Fitting a nanobody to UPF0237 protein Smon_1499

This site on UPF0237 protein Smon_1499 posed a mixed chemical problem. Its strands interspersed aliphatic side chains with polar and charged ones, while a nearby helix presented phenylalanine and methionine beside serine, histidine and arginine. A binder had to cover the greasy parts without stranding polar groups away from water.

Target sequence: MKRTIITVVGLDKIGIIAKICNSLAEVDINILDISQSILEGYFNMIMIVDVTKSSIEHIKLQERLDLIGKELDIQIKAQKEEIFQSMHRV

Starting nanobody: EVQLVESGGGLVQPGGSLRLSCAASGFTSNNFAIGWFRQAPGQEREFVAAILWIGGITDYSDSAEGRFTISRDNAKNTVYLQMNSLKPEDTGVYFCARGRLVGFDFVYDVWGQGTQVTVSS

Folding the sequences together gives this model.
């Protein structure tokens, strides 16, 4: 199983989750788990997704997410395991 | 209030094993990571292992990989660090910490009290 972590940060707005989930479904990416919170007015979400059957490559996935981010004025990153680099710092 | 309590430390001979526990309480979401750090006398705290709560995805320091296993029990809200093939260099106080997502980085903002691990003959 090939997994990717999608992290979403920005001001809380209607439809963030729906737009991201729809885009993933269009390219055959299955959502394995979602966790979100509102922290000081900001929307924060982590998604674990299965890209094993993805019809597109990682760079194209990031491009799709960037377009959604631009539309909603939020930031969306697709990260493999590099998200853990911040977890190494005290 | 979020609280973390470590347990399971002790004295063990080289080559032995210990299982540390980090009991967590007070969380309101799953949007966090739990990390294990250790500190030897006179040294700075160093990263050992981390687990992202959502998805259970793990990462290890070079010194821990292959010998230590981090895991979680969702029902007990507890994270474990199974430490095998222990060496004197593993001696130190082991801390668990909660990392909260701030922007795109995890920032450790809650720390346990620490549990002593001593590896000696």
């Amino acid at each position: 199983m090939k997994r990717t972590i999608i992290t979403v940060v920005g001001l809380d707005k209607i439809g963030i989750i729906a737009k991201i989930c729809n885009s993933l479904a269009e390219v055959d990416i299955n959502i394995l788990d979602i966790s979100q919170s509102i922290l000081e007015g900001y929307f924060n979400m982590i998604m674990i997704v299965d890209v094993t059957k993805s019809s597109i490559e990682h760079i194209k996935l990031q491009e799709r997410l960037d377009l959604i981010g631009k539309e909603l004025d939020i930031q969306i990153k697709a990260q493999k395991e590099e998200i853990f680099q911040s977890m190494h710092r005290v | 209030e979020v609280q973390l309590v470590e347990s399971g430390g002790g004295l063990v001979q080289p080559g032995g094993s210990l299982r540390l526990s980090c009991a967590a309480s007070g969380f309101t979401s799953n949007n966090f990571a739990i990390g294990w750090f250790r500190q030897a006398p006179g040294q700075e705290r160093e990263f050992v292992a981390a687990i992202l709560w959502i998805g259970g995805i793990t990462d290890y320091s070079d010194s821990a990989e292959g010998r230590f296993t981090i895991s979680r029990d969702n029902a007990k809200n507890t994270v474990y660090l199974q430490m095998n093939s222990l060496k004197p260099e593993d001696t130190g106080v082991y801390f668990c910490a909660r990392g909260r997502l701030v922007g795109f980085d995890f920032v450790y903002d809650v720390w346990g009290q620490g549990t002593q691990v001593t590896v000696s003959s």

All structures and binding outcomes here were computed predictions, not measurements. Numbering is sequential along each chain and follows no antibody scheme. Each mutant was made from the running best, initially the starting nanobody.

1. The binder received two replacements: A to V at position 33 in CDR1 and Y to V at position 108 in CDR3. The predicted outcome for binding was essentially no change. V33 touched target F84 instead of M87. V108 lost the tyrosine's hydrogen bond to the target M87 backbone but reached V90, and binder D105 lost its salt bridge to target R89. Gains and losses may have cancelled, and neither replacement was kept.

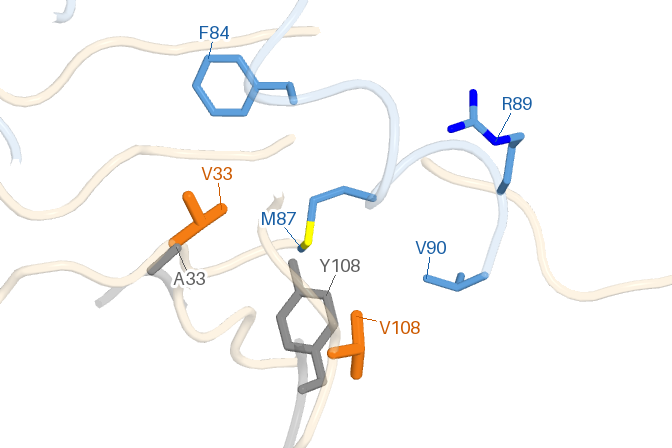
A to V at position 33 and Y to V at position 108, with old side chains gray, new ones orange, and target F84, M87, R89 and V90 blue. Dashes in these pictures mark polar contacts in a single prediction; the description keeps to bonds found in a majority of the models.

2. N to R at position 30 in CDR1 plus G to A at position 99 in CDR3, versus the running best: predicted stronger. N30 had only grazed target S35, whereas arginine lay against it, formed a salt bridge with D33 and hydrogen-bonded to the I34 backbone. Position 99 made no steady target contact before or after. The charge pairing was a plausible cause, though neither replacement was tested alone. Both were carried forward.

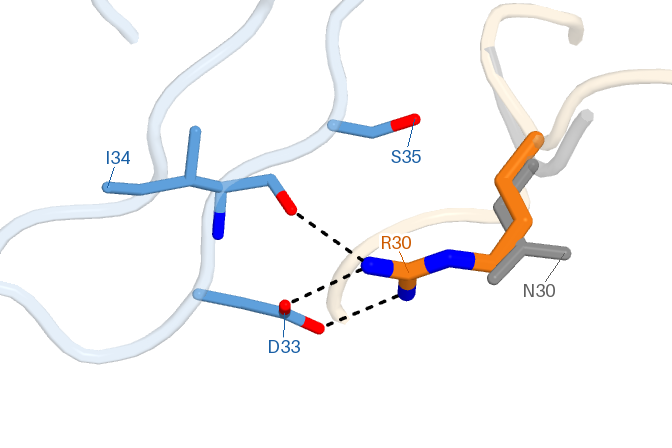
N to R at position 30, with target D33, I34 and S35.

3. The computed binding call for L to F at position 52 and I to L at position 57, both in CDR2, was a loss. F52 added target I5 and I83 to its neighbours, and L57 added target R3. However, binder R30 lost its hydrogen bond to target I34, and binder A50 left target M87. The ring may have crowded the interface, although the pair could not be separated. Both were dropped.

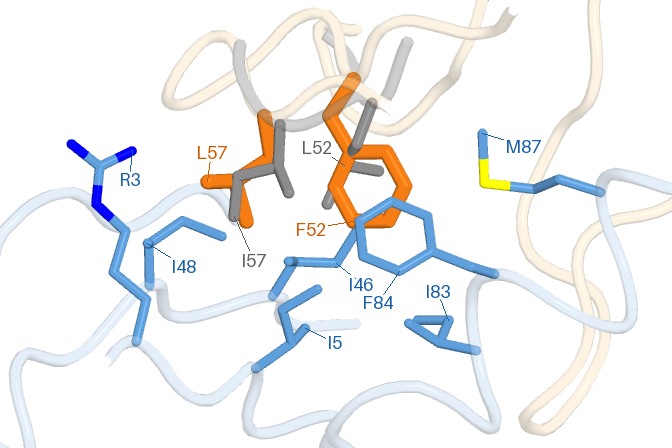
L to F at position 52 and I to L at position 57, with target R3, I5, I83 and F84.

4. Within CDR3, D to E at position 105 and Y to P at position 108 increased the binder's predicted affinity. Aspartate had simply rested against target S86, while the longer glutamate hydrogen-bonded to it. Proline gave up the tyrosine's bond to the target M87 backbone and sat against M87 and V90, and binder framework residue F37 also reached M87. A compact ring seemed to suit this nonpolar patch. Both replacements joined the running best.

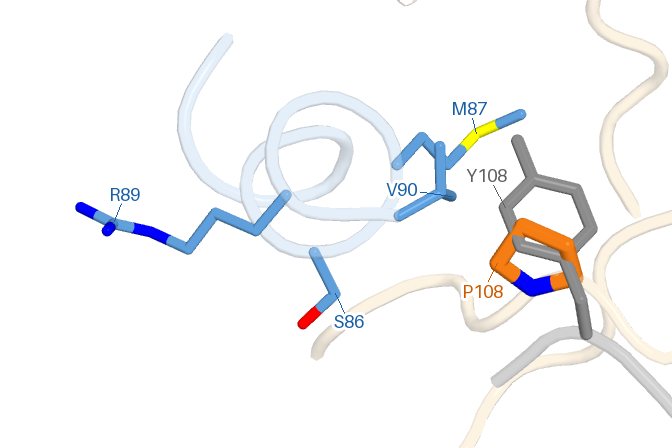
Y to P at position 108, with target S86, M87, R89 and V90.

5. One replacement was made in CDR3: R to W at position 100. The modelled outcome for binding was a decline. Arginine had only brushed target L39, and tryptophan found no steady partner. Elsewhere, binder I57 exchanged target R3 and I48 for E81, and binder A50 lost target F84. The local contacts did not explain the result, so the effect may have been indirect. Arginine stayed.

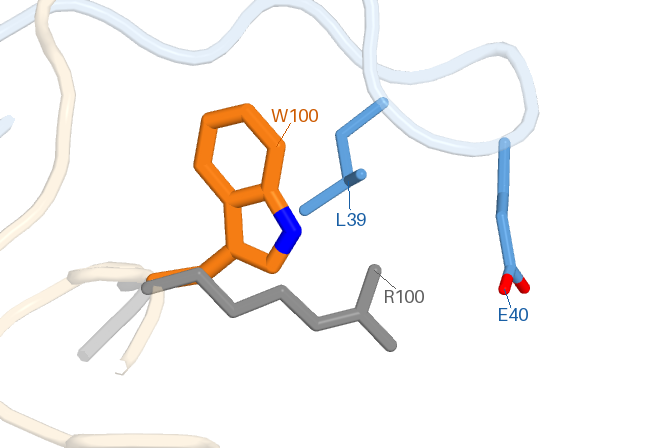
R to W at position 100, with target L39 and E40.

6. I to V at position 54 in CDR2 plus E to D at position 105, versus the running best: predicted weaker. Each side chain lost a carbon. V54 kept target S35 and I48 but traded the hydrophobic I46 for D33, while D105 no longer hydrogen-bonded to target S86. Reduced reach at either position could have been responsible, and the mutant was discarded.

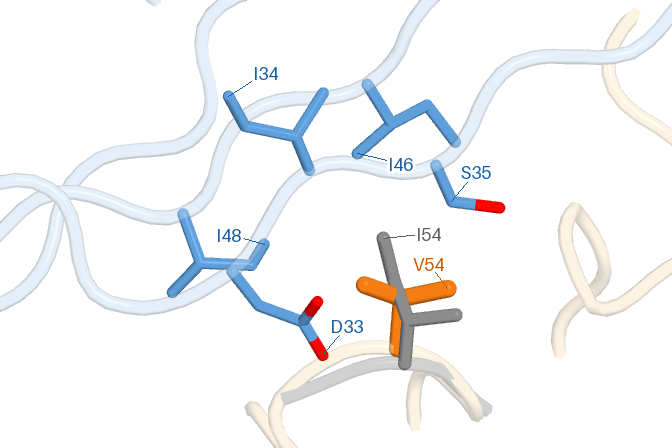
I to V at position 54, with target D33, S35, I46 and I48.

7. The computed binding call for N to L at position 31 in CDR1 was a gain. Asparagine had hydrogen-bonded to target S35 and touched I46; leucine instead leaned on target N44. Meanwhile, binder L101, E105 and F106 gained packing against target T7, S86 and I46, respectively. Giving up the polar contact may have let CDR3 settle more closely. L31 was carried forward.

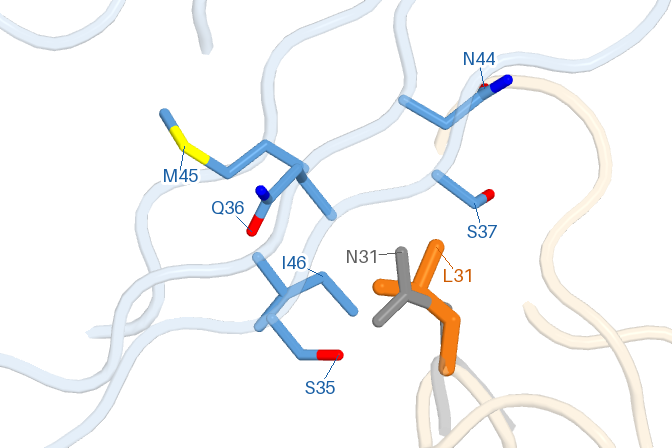
N to L at position 31, with target S35, N44 and I46.

8. Within the binder, P to Y at position 108 decreased predicted affinity. Tyrosine recovered its hydrogen bond to the target M87 backbone but lost V90. Binder F37 shifted from target M87 to H88 and R89, and binder R30 lost its bond to target I34. This reversion isolated proline's contribution and suggested that the fit around M87 and V90 outweighed the recovered bond. Proline stayed.

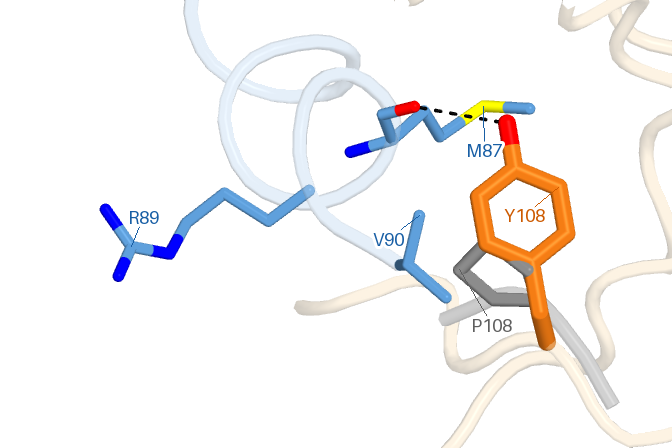
P to Y at position 108, with target M87, R89 and V90.

9. Two replacements were made in CDR2: I to L at position 51 and I to V at position 54. The expected outcome for binding was about the same as before. Position 51 went from skimming target F84 to having no steady contact. V54 swapped target I34 for D33 but retained S35, I48 and, this time, I46. Valine thus appeared tolerable, hinting that D105 had contributed to the decline in mutant 6. The running best was unchanged.

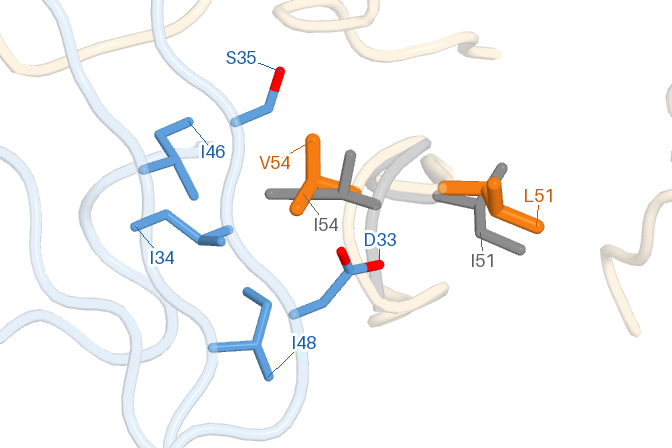
I to L at position 51 and I to V at position 54, with target D33, I34, S35, I46 and I48.

10. L to Y at position 52 versus the running best: predicted far weaker. Leucine had covered target I5 and I46 on the strands. Tyrosine instead met F84, S86 and M87 on the target helix, hydrogen-bonding to the S86 and M87 backbones. Binder F37, F47 and A50 lost target V90, H88 and F84, respectively. The new bonds apparently could not repay the disrupted packing, and leucine was retained.

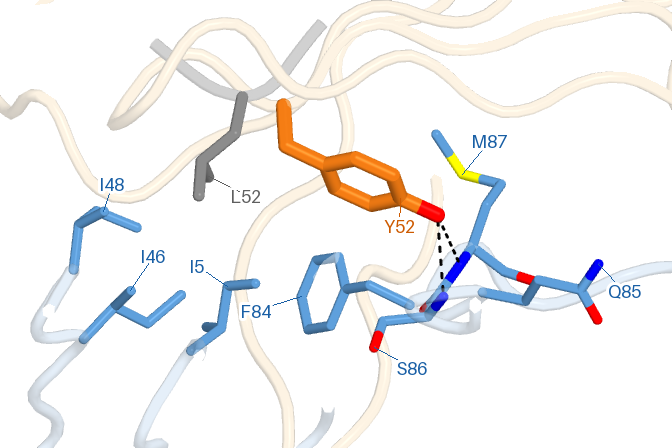
L to Y at position 52, with target I5, I46, F84, S86 and M87.

11. The computed binding call for L to N at position 31 and D to I at position 59 in CDR2 was a large loss. N31 hydrogen-bonded to target S35 and the N44 backbone. I59 touched target F84, Q85 and H88 but could not reproduce aspartate's hydrogen bond to H88. Asparagine had already fared worse than leucine, and losing the histidine bond may have added to the damage. Neither replacement was kept.

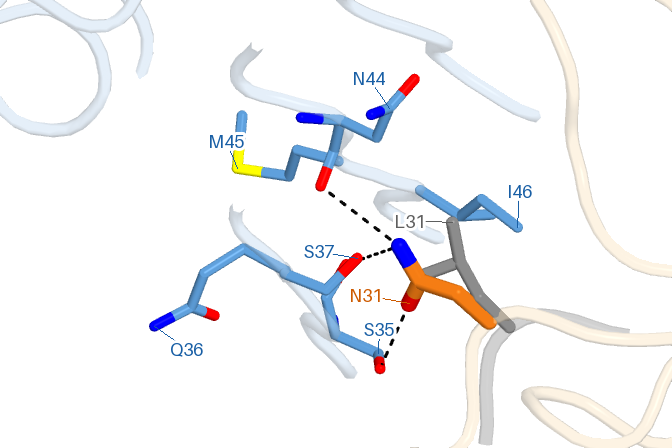
L to N at position 31, with target S35, N44 and I46.

12. Within CDR3, L to F at position 101 and E to G at position 105 did not appreciably alter predicted affinity. F101 kept target T7 and I46 and exchanged I83 for V9. Glycine lost the side-chain hydrogen bond to target S86, but the backbone of binder F106 gained one to that residue. Compensation was possible, and glutamate was evidently dispensable in this combination. The running best stood.

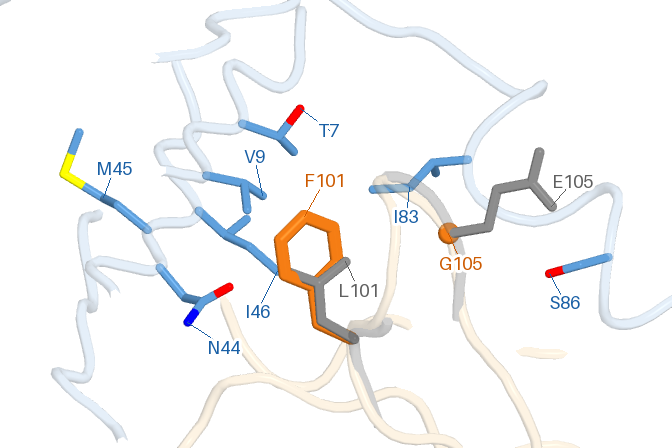
L to F at position 101 and E to G at position 105, with target T7, V9, I46, I83 and S86.

13. One replacement was made in CDR2: G to Y at position 56. The modelled outcome for binding was a decline. Both residues only grazed target R3, but binder I57 lost target I48 and binder F106 lost target M87. Glycine permits backbone angles that other residues resist, so tyrosine may have distorted the loop without adding useful contact. Glycine stayed.

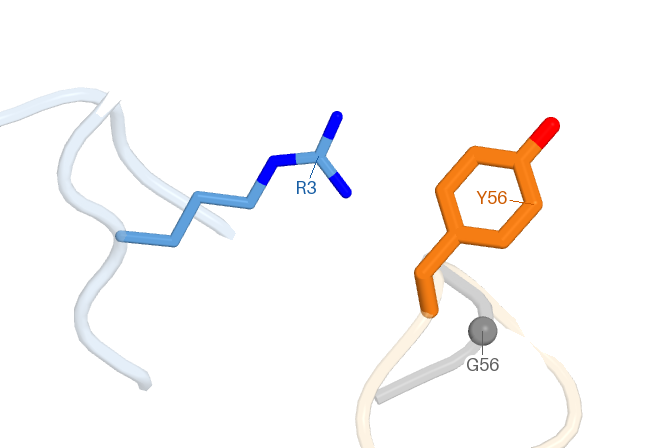
G to Y at position 56, with target R3.

14. F to T at position 104 in CDR3 versus the running best: predicted far weaker. Phenylalanine had spread across target T7, V9, Q75, K77 and Q79. Threonine preserved the backbone hydrogen bond to Q79, but its packing shrank to Q75 and K77. The small polar side chain probably left too much of the strand surface uncovered, and it was not adopted.

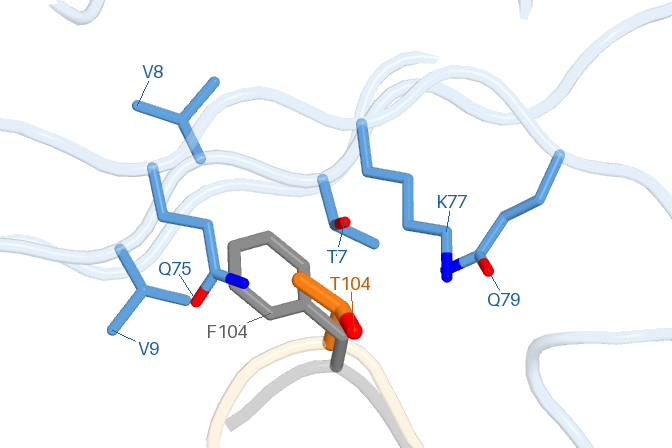
F to T at position 104, with target T7, V9, Q75, K77 and Q79.

15. The computed binding call for E to D at position 105 and P to L at position 108 was a loss. D105 lost the hydrogen bond to target S86, and L108 made only glancing contact with target M87 and V90. Binder R30 and F104 also lost their bonds to target I34 and Q79, respectively. Either replacement could have loosened the fit, and both were dropped.

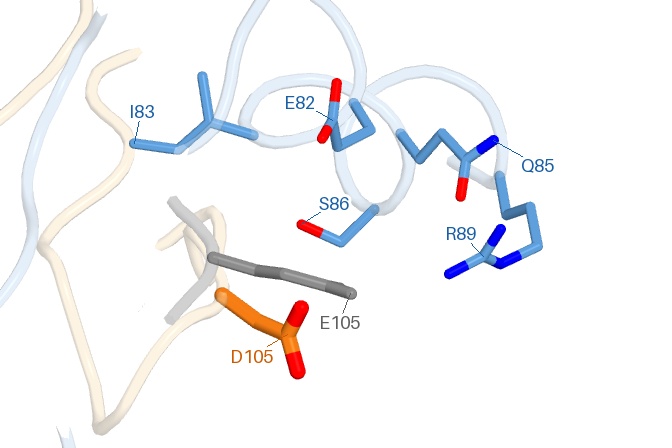
E to D at position 105, with target E82, I83, S86 and R89.

16. Within the binder, L to Y at position 31 and T to W at position 58 in CDR2 greatly decreased predicted affinity. Y31 left target N44, spread over S35, I46 and I48, and hydrogen-bonded to D33 and the I34 backbone. Binder R30 and I54 both lost their hold on target I34, suggesting competition from the tyrosine. W58, like the threonine, hardly reached the target, but its bulk could also have mattered. Neither was kept.

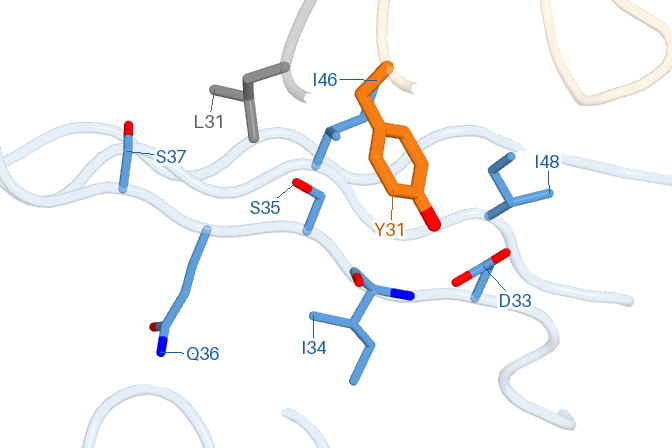
L to Y at position 31, with target D33, I34, S35, I46 and I48.

The overall best was mutant 7, which was predicted to bind far better than the start and had a confidently modelled interface. It carried N to R at position 30, N to L at position 31, G to A at position 99, D to E at position 105 and Y to P at position 108.

Final sequence: EVQLVESGGGLVQPGGSLRLSCAASGFTSRLFAIGWFRQAPGQEREFVAAILWIGGITDYSDSAEGRFTISRDNAKNTVYLQMNSLKPEDTGVYFCARARLVGFEFVPDVWGQGTQVTVSS

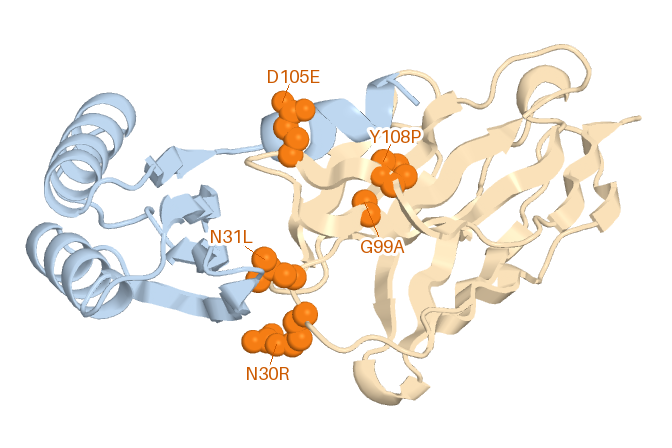
The final complex, with the target pale blue, the binder pale orange and side chains that differ from the start as orange spheres.

Over the target's strands, the predictions favored a broad ring at binder position 104 and leucines at 31 and 52, alongside hydrophobic side chains at 54, 57 and 101. Around target M87 and V90, they favored a compact proline at binder position 108, set among binder F37, F47, A99, F106 and W111. The preferred designs also paired binder R30 with target D33, binder D59 with target H88 and binder E105 with target S86, although none of these polar pairings was tested alone.

The predictions argued against shrinking binder F104 to threonine and against aromatic replacements at 52, 56, 100 and 108. Tyrosine at 31, tryptophan at 58, isoleucine at 59 and aspartate at 105 were suspect too, but only from paired replacements. Added hydrogen bonds were a poor trade when the surrounding packing suffered.